The target was a beta-D-galactosidase from Mycoplasmatota, possibly a single domain of the protein. Its site was a patch of strands and adjoining loops, with hydrophobic side chains set among charged ones.

Target sequence: MIIDKIKNLHKYTKINPRLELVVKWLEENDWRKQPEGITPIKEKEVFFVNKLMSSLNRENFVFELHQKYIDIHFAGDNTEKFIHLAKDHLTSAQQEYSDQTDVGFYKGDILNFEDNIIKLKEDEFALFLADEAHGPRFDTNKDTVRKTIIKVLA

Starting binder, a helical miniprotein of 73 residues: SALKELFSEFEKIFKEKGDDASEEMLKSLKKYKTKLNLEQLFDVYEQFYAKYGPTEDSKKLNELYLKARKEEQ

Modelled complex:
Amino acid sequence: MIIDKIKNLHKYTKINPRLELVVKWLEENDWRKQPEGITPIKEKEVFFVNKLMSSLNRENFVFELHQKYIDIHFAGDNTEKFIHLAKDHLTSAQQEYSDQTDVGFYKGDILNFEDNIIKLKEDEFALFLADEAHGPRFDTNKDTVRKTIIKVLA
Amino acid sequence: SALKELFSEFEKIFKEKGDDASEEMLKSLKKYKTKLNLEQLFDVYEQFYAKYGPTEDSKKLNELYLKARKEEQ
């Protein structure tokens, strides 16, 4: 997991060369102004997602795994928080990973839930590697979360 | 499942291209709106995009999703 200011994303392009496309795109485009749906950046290799999703609470919280794509999350106007958990602390699958959807949903063993809460700032990004657990959409105040994500083929 | 059924139906319509498939895809989307919420419908659209990329049909799926989203307002 990498959390940094959007202006610093260029420091991480050695992780995957396709991140250079993201840096260039962010210099030329306002991610806040992208329409709902999918906006292509480079074919199916790099694309921007703007979608409305259900928020999660402590009782129904699930972590996500992807294997084909890196996720880069932006905050927008959300009151959403992210829950950090290493993949090794995932427990029961609520939905096993599917190659078709590139996602699996898992419960996690969280001893101190509040100690794992991360608030992403408006000028920051959160980057999650392929096969890295991540827990977006925690929000006890709103039923929905506007997700803005760049998907990068790993 | 209804997600798998809708995705398979979109693939069938996509493989049968020649003329504009958007009307047929819209009918398919409306058929499944009673079985799936908008979040699940977006998941089908995202899966299609991840498999086939930015085709004319994925552009039309984007437009169809936005129309369905607007109709709920």
């Amino acid at each position: 997991m990498i959390i940094d200011k959007i202006k610093n994303l260029h420091k991480y392009t050695k992780i995957n060369p396709r991140l250079e496309l993201v840096v260039k795109w962010l210099e030329e485009n306002d991610w806040r102004k992208q329409p709902e749906g999918i906006t292509p950046i480079k074919e199916k290799e790099v694309f921007f997602v703007n979608k409305l999703m259900s928020s999660l609470n402590r009782e129904n919280f699930v972590f996500e795994l992807h294997q084909k794509y890196i996720d880069i999350h932006f905050a927008g106007d959300n009151t959403e928080k992210f829950i950090h958990l290493a993949k090794d602390h995932l427990t029961s699958a609520q939905q096993e990973y599917s190659d078709q959807t590139d996602v699996g949903f898992y419960k996690g063993d969280i001893l101190n839930f509040e100690d794992n809460i991360i608030k992403l700032k408006e000028d920051e990004f959160a980057l999650f590697l392929a096969d890295e657990a991540h827990g977006p959409r925690f929000d006890t105040n709103k039923d929905t979360v506007r997700k803005t994500i760049i998907k990068v083929l790993a | 499942s209804a997600l798998k059924e809708l995705f398979s139906e979109f693939e069938k319509i996509f493989k049968e291209k020649g003329d504009d498939a958007s009307e047929e895809m819209l009918k398919s989307l409306k058929k499944y709106k009673t079985k799936l919420n908008l979040e699940q419908l977006f998941d089908v659209y995202e899966q299609f995009y991840a498999k086939y990329g930015p085709t004319e049909d994925s552009k039309k799926l984007n437009e169809l999703y936005l129309k369905a989203r607007k109709e709920e307002q």

All structures and binding outcomes here were computed, and none was tested by experiment.

## Design 1: positions 47, 62 and 69

Gln47Met, Asn62Gln and Arg69Lys gave a predicted gain over the starting binder and became the template for further mutation. On helix 3, Met47 gave up a hydrogen bond to target Gln100 and lay against both Gln100 and Thr101. On helix 4, Lys69 preserved the salt bridge to target Glu36, still near the like-charged Arg146, while position 62 remained peripheral. The methionine's packing may have helped, but its share could not be separated.

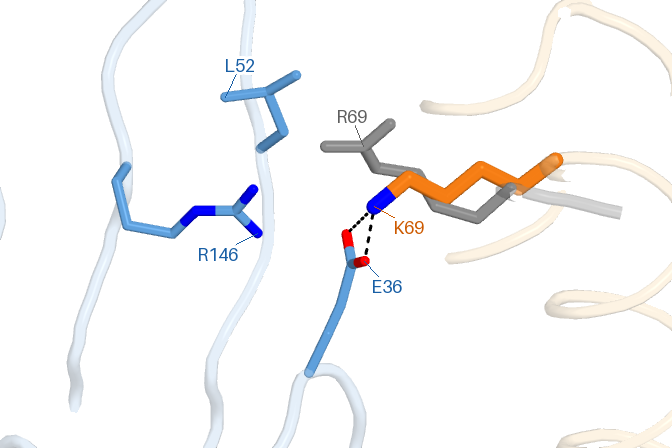
Arg69Lys near target Glu36 and Arg146, with the old side chain gray, the new one orange and target residues blue. Here and below, any dashes link polar atoms that lie close in one sampled model; the text counts only contacts that most of the models share.

## Design 2: positions 42, 47 and 69

With Phe42Met, Met47Gln and Lys69Val, the binder was predicted to bind more weakly than the template. Met42, on helix 3, kept the ring's contacts with target Gly37, Ile38 and Lys51 but missed Val49. Gln47 recovered its hydrogen bond, and Val69 surrendered the salt bridge, only grazing target Glu36. Any of these could have contributed.

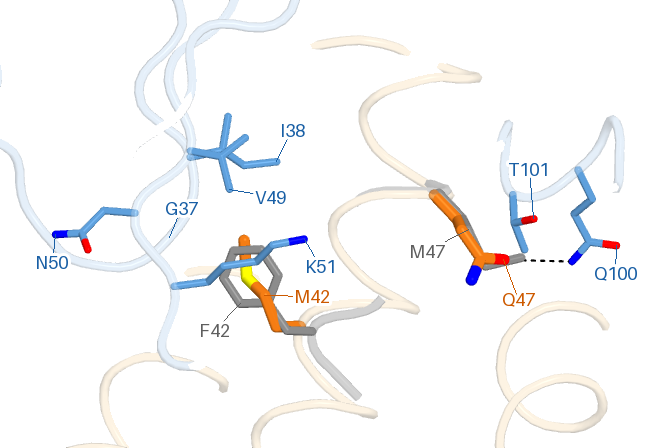
Phe42Met and Met47Gln with target Gly37, Ile38, Val49, Lys51, Gln100 and Thr101.

## Design 3: positions 39, 45 and 47

Glu39Asp, Tyr45Met and Met47Val, all on helix 3, brought a predicted loss. Asp39 still touched target Met53 and hydrogen-bonded to Ser54. However, Met45 lost target Gly37, Val47 lost target Gln100, and binder Tyr65 let go of target Glu36. Thinner packing perhaps outweighed the new salt bridges elsewhere.

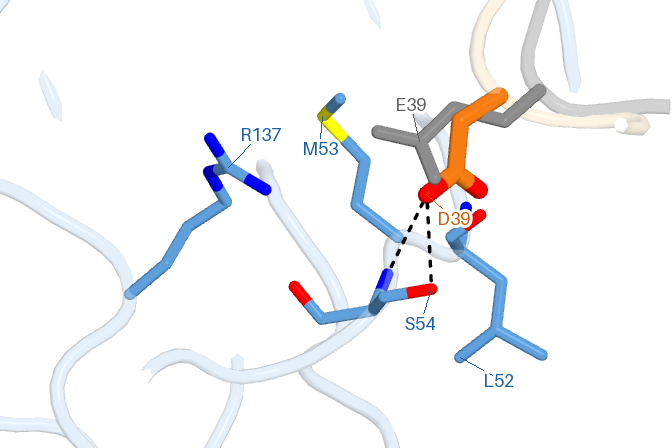
Glu39Asp beside target Met53, Ser54 and Arg137.

## Design 4: positions 42, 46 and 53

Phe42Gln, Glu46Leu and Gly53Ser produced a large predicted loss. The binder adopted a different pose, with Gln42 against target Ile118, Leu46 against target Met1 and Ile3, and loop residue Ser53 free. Making a hydrophobic contact polar while removing Glu46's salt bridge to target Lys51 probably undermined the original site.

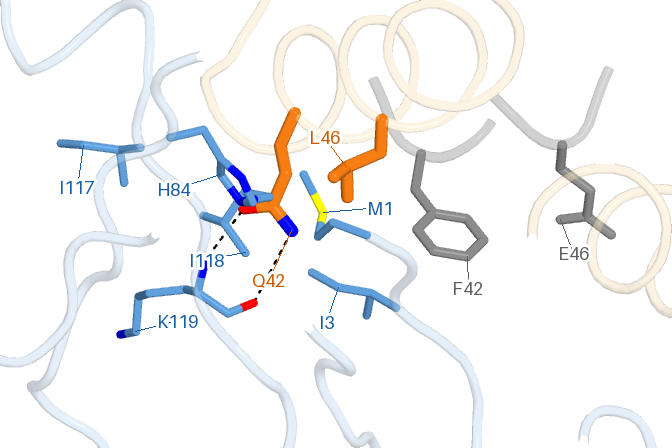
Phe42Gln and Glu46Leu near target Met1, Ile3, Ile118 and Lys119, with the old binder superposed on the new pose.

## Design 5: positions 23 and 55

The Glu23Lys and Thr55Ser design was predicted to bind more weakly. Neither position, on helix 2 and in a loop respectively, made lasting contact with the target before or after, so the contacts offered no explanation.

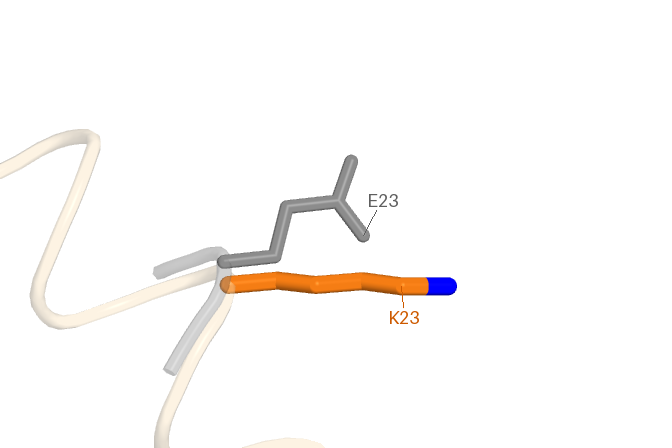
Glu23Lys, with no target residue near enough to draw.

## Design 6: positions 45 and 50

Tyr45Ala and Ala50Arg left predicted binding essentially unchanged, and the template stood. Ala45 gave up most of the tyrosine's contact with target Gly37 and Ile38. Further along helix 3, where alanine had scarcely reached the surface, Arg50 lay across target Phe47, Tyr69, Thr101 and Asp102 and hydrogen-bonded to the backbone of Gln100 and Thr101. The two effects may have cancelled.

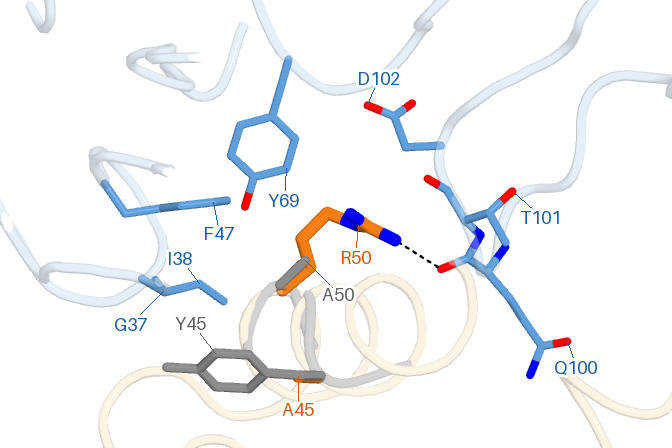
Ala50Arg and Tyr45Ala with target Ile38, Phe47, Tyr69, Gln100 and Thr101.

## Design 7: positions 4, 49 and 50

A predicted loss followed Lys4Thr, Tyr49Ile and Ala50Phe. Phe50 covered the same patch as Arg50 had, without the hydrogen bonds. Ile49 retained target Ile38 and Phe47 but, being shorter and lacking a hydroxyl, lost Pro40 and Glu43, including the backbone hydrogen bond. Thr4, on helix 1, fell away from target Gln100. Losing the tyrosine was a plausible cause.

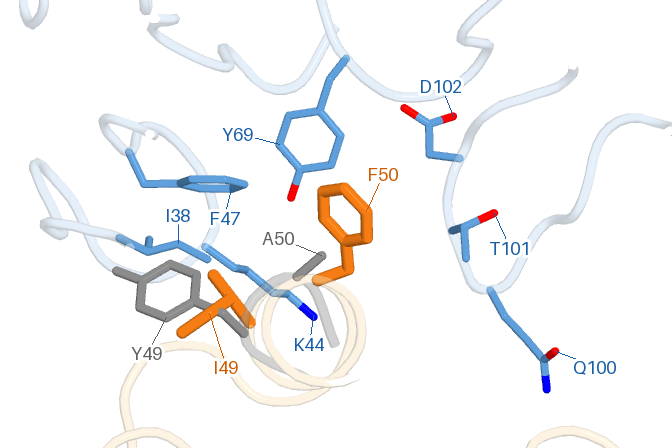
Tyr49Ile and Ala50Phe among target Ile38, Phe47, Tyr69 and Thr101.

## Design 8: positions 43 and 69

Asp43Glu with Lys69Glu was predicted to weaken binding. The longer acid on helix 3 reached target Thr101, but Glu69 replaced the salt bridge to target Glu36 with a like-charge encounter, and binder Tyr65 lost its hydrogen bond there. Repulsion was the likely cost.

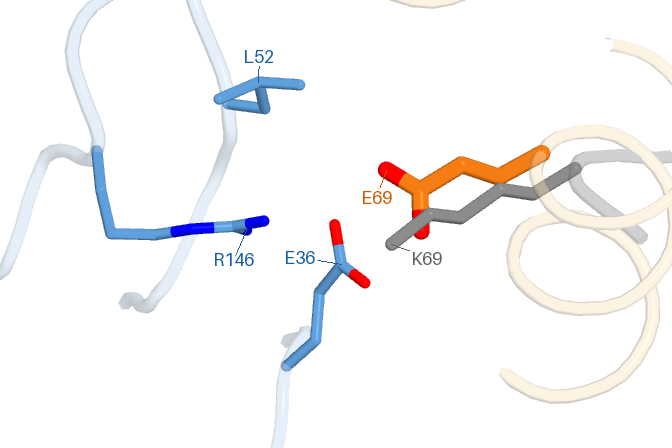
Lys69Glu near target Glu36 and Arg146.

## Design 9: positions 42, 46 and 69

For Phe42Leu, Glu46Asp and Lys69Glu, the predicted loss was large. No reliable complex emerged, so the new contacts could not be read. Shorter side chains facing target Ile38 and Lys51 may have compounded repulsion from target Glu36.

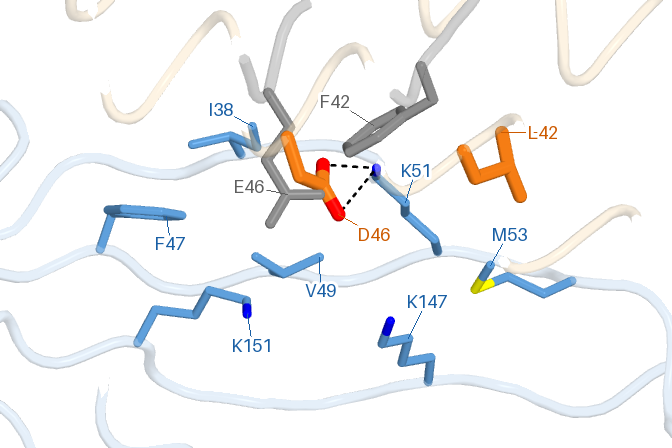
Glu46Asp and Phe42Leu with target Ile38, Val49 and Lys51.

## Design 10: positions 42, 63 and 69

Carrying Phe42Met, Glu63Lys and Lys69Val, the binder was predicted to bind more tightly and became the template. Met42 again missed target Val49, Val69 packed against target Glu36 without a salt bridge, and Lys63 on helix 4 stayed clear of the interface. Binder Phe7 gained target Gln100 and Thr101.

Design 2 shared two of these mutations, so the difference lay in keeping Met47, adding Lys63, or both. Evidently neither the ring at 42 nor the positive charge at 69 was indispensable.

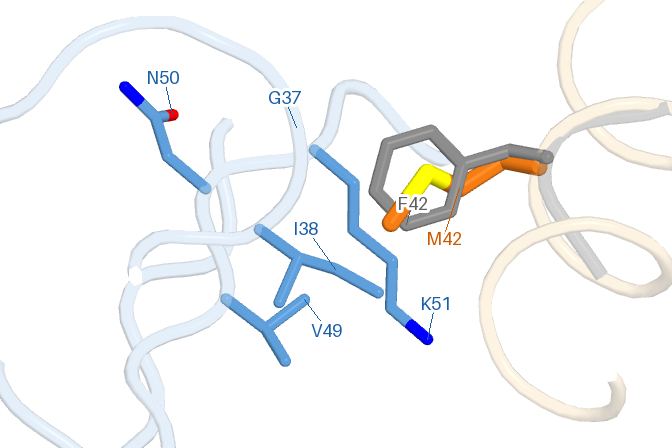
Phe42Met with target Gly37, Ile38, Val49 and Lys51.

## Design 11: positions 11 and 53

Glu11Leu and Gly53Trp were predicted to weaken binding greatly, and the binder could not be placed with confidence. Glu11, on helix 1, had rested on target Gln100, while Gly53 had brushed target Lys44. The loop may need glycine's small size or flexibility, consistent with design 4, though neither design isolated it.

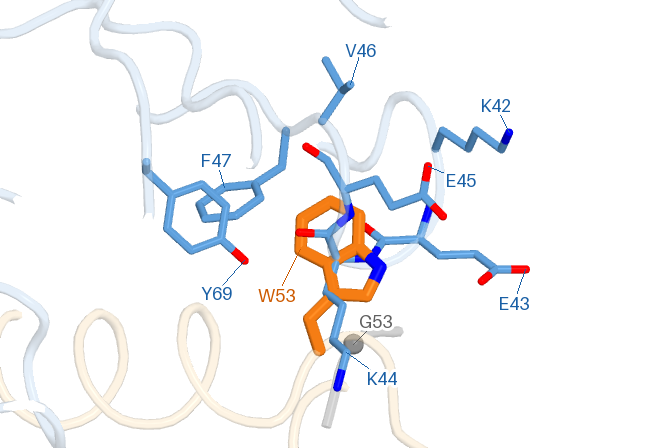
Gly53Trp superposed on the template's pose, near target Glu43, Lys44 and Phe47.

## Design 12: positions 45, 49 and 65

Tyr45Trp, Tyr49Ile and Tyr65His led to a large predicted loss, with no dependable pose. Together these tyrosines had covered target Gly37, Ile38, Pro40 and Phe47 and hydrogen-bonded to target Glu36 and the Glu43 backbone. The replacements probably could not reproduce that combination of shape and hydroxyl placement.

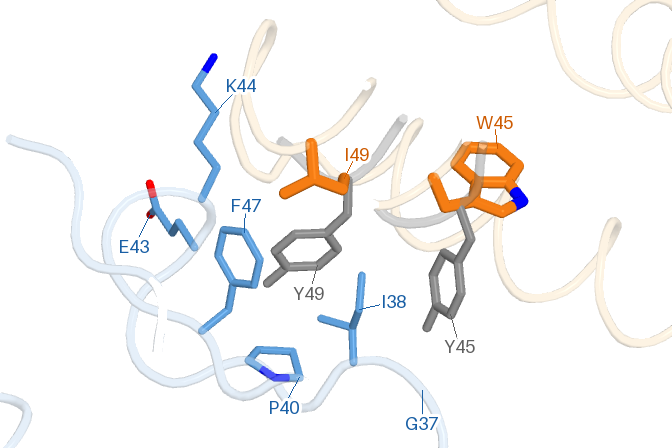
Tyr49Ile and Tyr45Trp overlaid on the template's pose, beside target Ile38, Pro40, Glu43 and Phe47.

## Design 13: positions 45, 47 and 51

The design with Tyr45Glu, Met47His and Lys51Ala was predicted to bind far more weakly. Glu45 left target Gly37 and formed a salt bridge with target Lys51, while His47 moved from target Gln100 to Thr101 and Val103. Ala51 kept the backbone hydrogen bond to target Lys44. Binder Met42 lost target Gly37 and Ile38, suggesting again that added salt bridges could not replace packing.

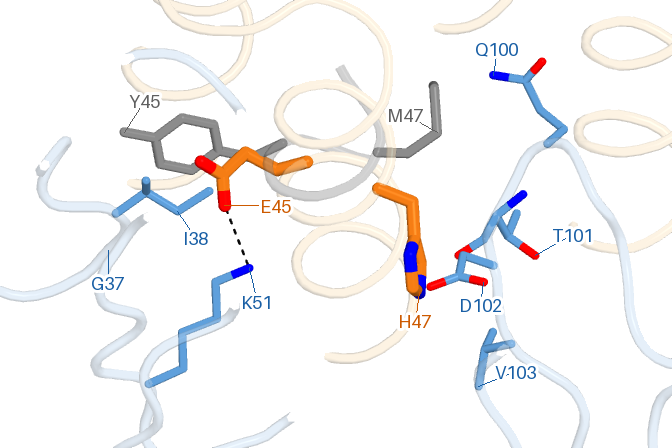
Met47His and Tyr45Glu with target Ile38, Lys51, Thr101 and Val103.

## Design 14: positions 10 and 51

Phe10Ala and Lys51Arg came out as a predicted loss. Arg51 preserved the backbone bond to target Lys44, and Phe10 had only skimmed target Gln100, so the contacts explained little. Removing a large side chain from helix 1 might have loosened the binder's fold.

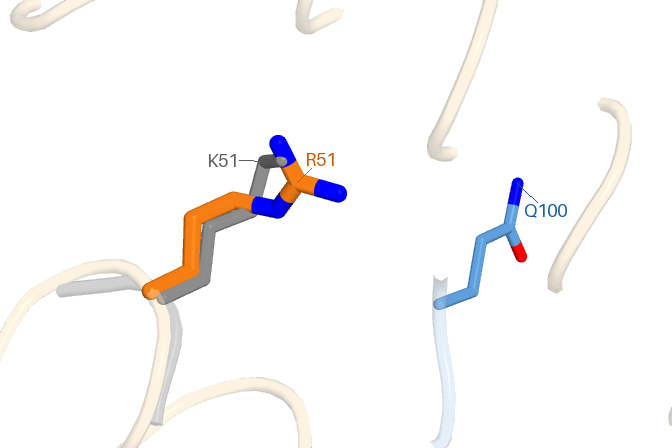
Lys51Arg with target Gln100.

## Design 15: positions 4, 39 and 65

Predicted binding fell sharply with Lys4Glu, Glu39Tyr and Tyr65Phe. Tyr39 packed against target Leu52, Met53 and Thr144 but forfeited the hydrogen bonds to Ser54. Phe65, without its hydroxyl, left target Glu36 and Gly37 altogether. Glu4 picked up target Ser98 and Gln100, apparently too little to make up for those lost polar anchors.

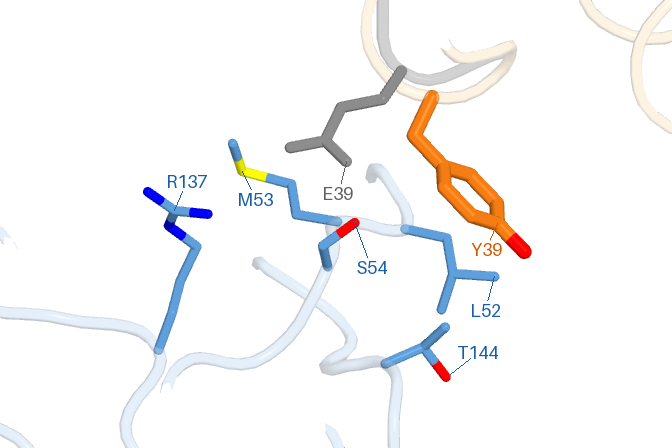
Glu39Tyr beside target Leu52, Met53, Ser54 and Thr144.

## Design 16: positions 45, 51 and 62

Tyr45Val, Lys51Tyr and Gln62Leu gave a large predicted loss and no trustworthy complex. Valine probably could not cover target Gly37 and Ile38 as tyrosine had. Yet alanine had been tolerated there alongside Arg50, so the bulky Tyr51, or the loss of the amide at 62 near target Ile38, may also have mattered.

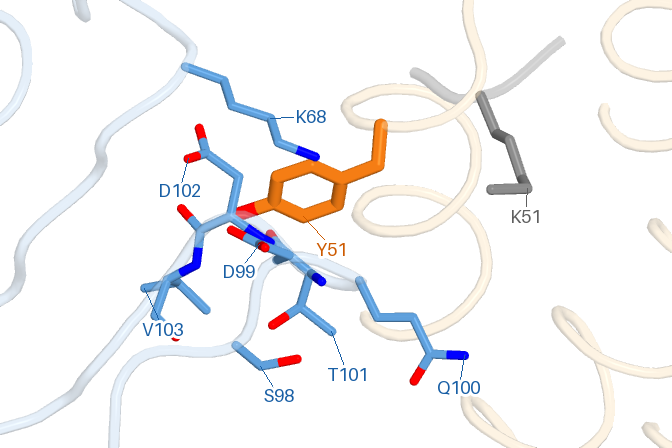
Lys51Tyr placed on the template's pose, near target Lys68, Gln100 and Asp102.

## Design 17: positions 20 and 40

With Asp20Pro and Gln40Arg, the binder was predicted to bind more tightly, and both were kept. Neither position, on helices 2 and 3, held the target before or after. Elsewhere, binder Gln62 gained hydrogen bonds to the backbone of target Glu36 and Ile38, binder Glu46 packed against target Lys51, and binder Phe7 withdrew. The effect was presumably indirect, perhaps through the setting of the helices.

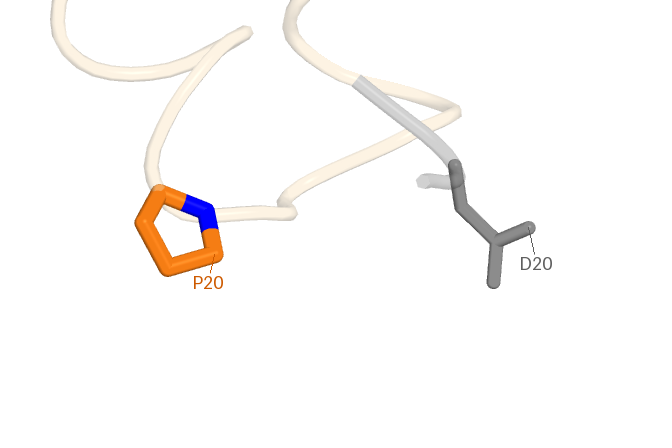
Asp20Pro, with the old binder superposed on the new pose and no target residue near enough to draw.

## The resulting binder

Design 17 was the best overall, predicted to bind far more tightly than the start, with a confidently modelled interface. It carried Asp20Pro, Gln40Arg, Phe42Met, Gln47Met, Asn62Gln, Glu63Lys and Arg69Val.

Final sequence: SALKELFSEFEKIFKEKGDPASEEMLKSLKKYKTKLNLERLMDVYEMFYAKYGPTEDSKKLQKLYLKAVKEEQ

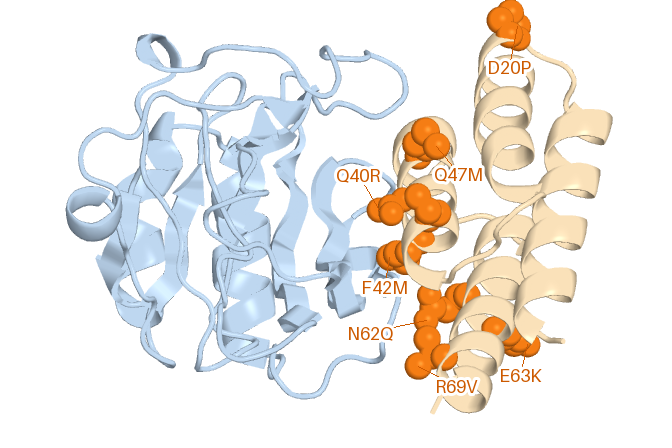
The final complex, with the target pale blue, the binder pale orange and side chains that differ from the start as orange spheres.

## What the target wanted

Because mutations always came in groups, preferences at single positions remained inferences. The predictions favored an interface carried by helix 3, with methionine or phenylalanine at 42 and tyrosine at 45 over target Gly37 and Ile38, and Tyr49 spanning target Pro40, Phe47 and the Glu43 backbone. Around that packing they favored an acid at 39 for target Ser54, glutamate at 46 for target Lys51, and methionine at 47 against target Gln100. On helix 4, Gln62, Tyr65 and valine or lysine at 69 suited the surface around target Glu36.

They disfavored designs with an acid at 69, a polar side chain at 42 or 45, or a replacement for Gly53, and those that traded central packing for extra salt bridges.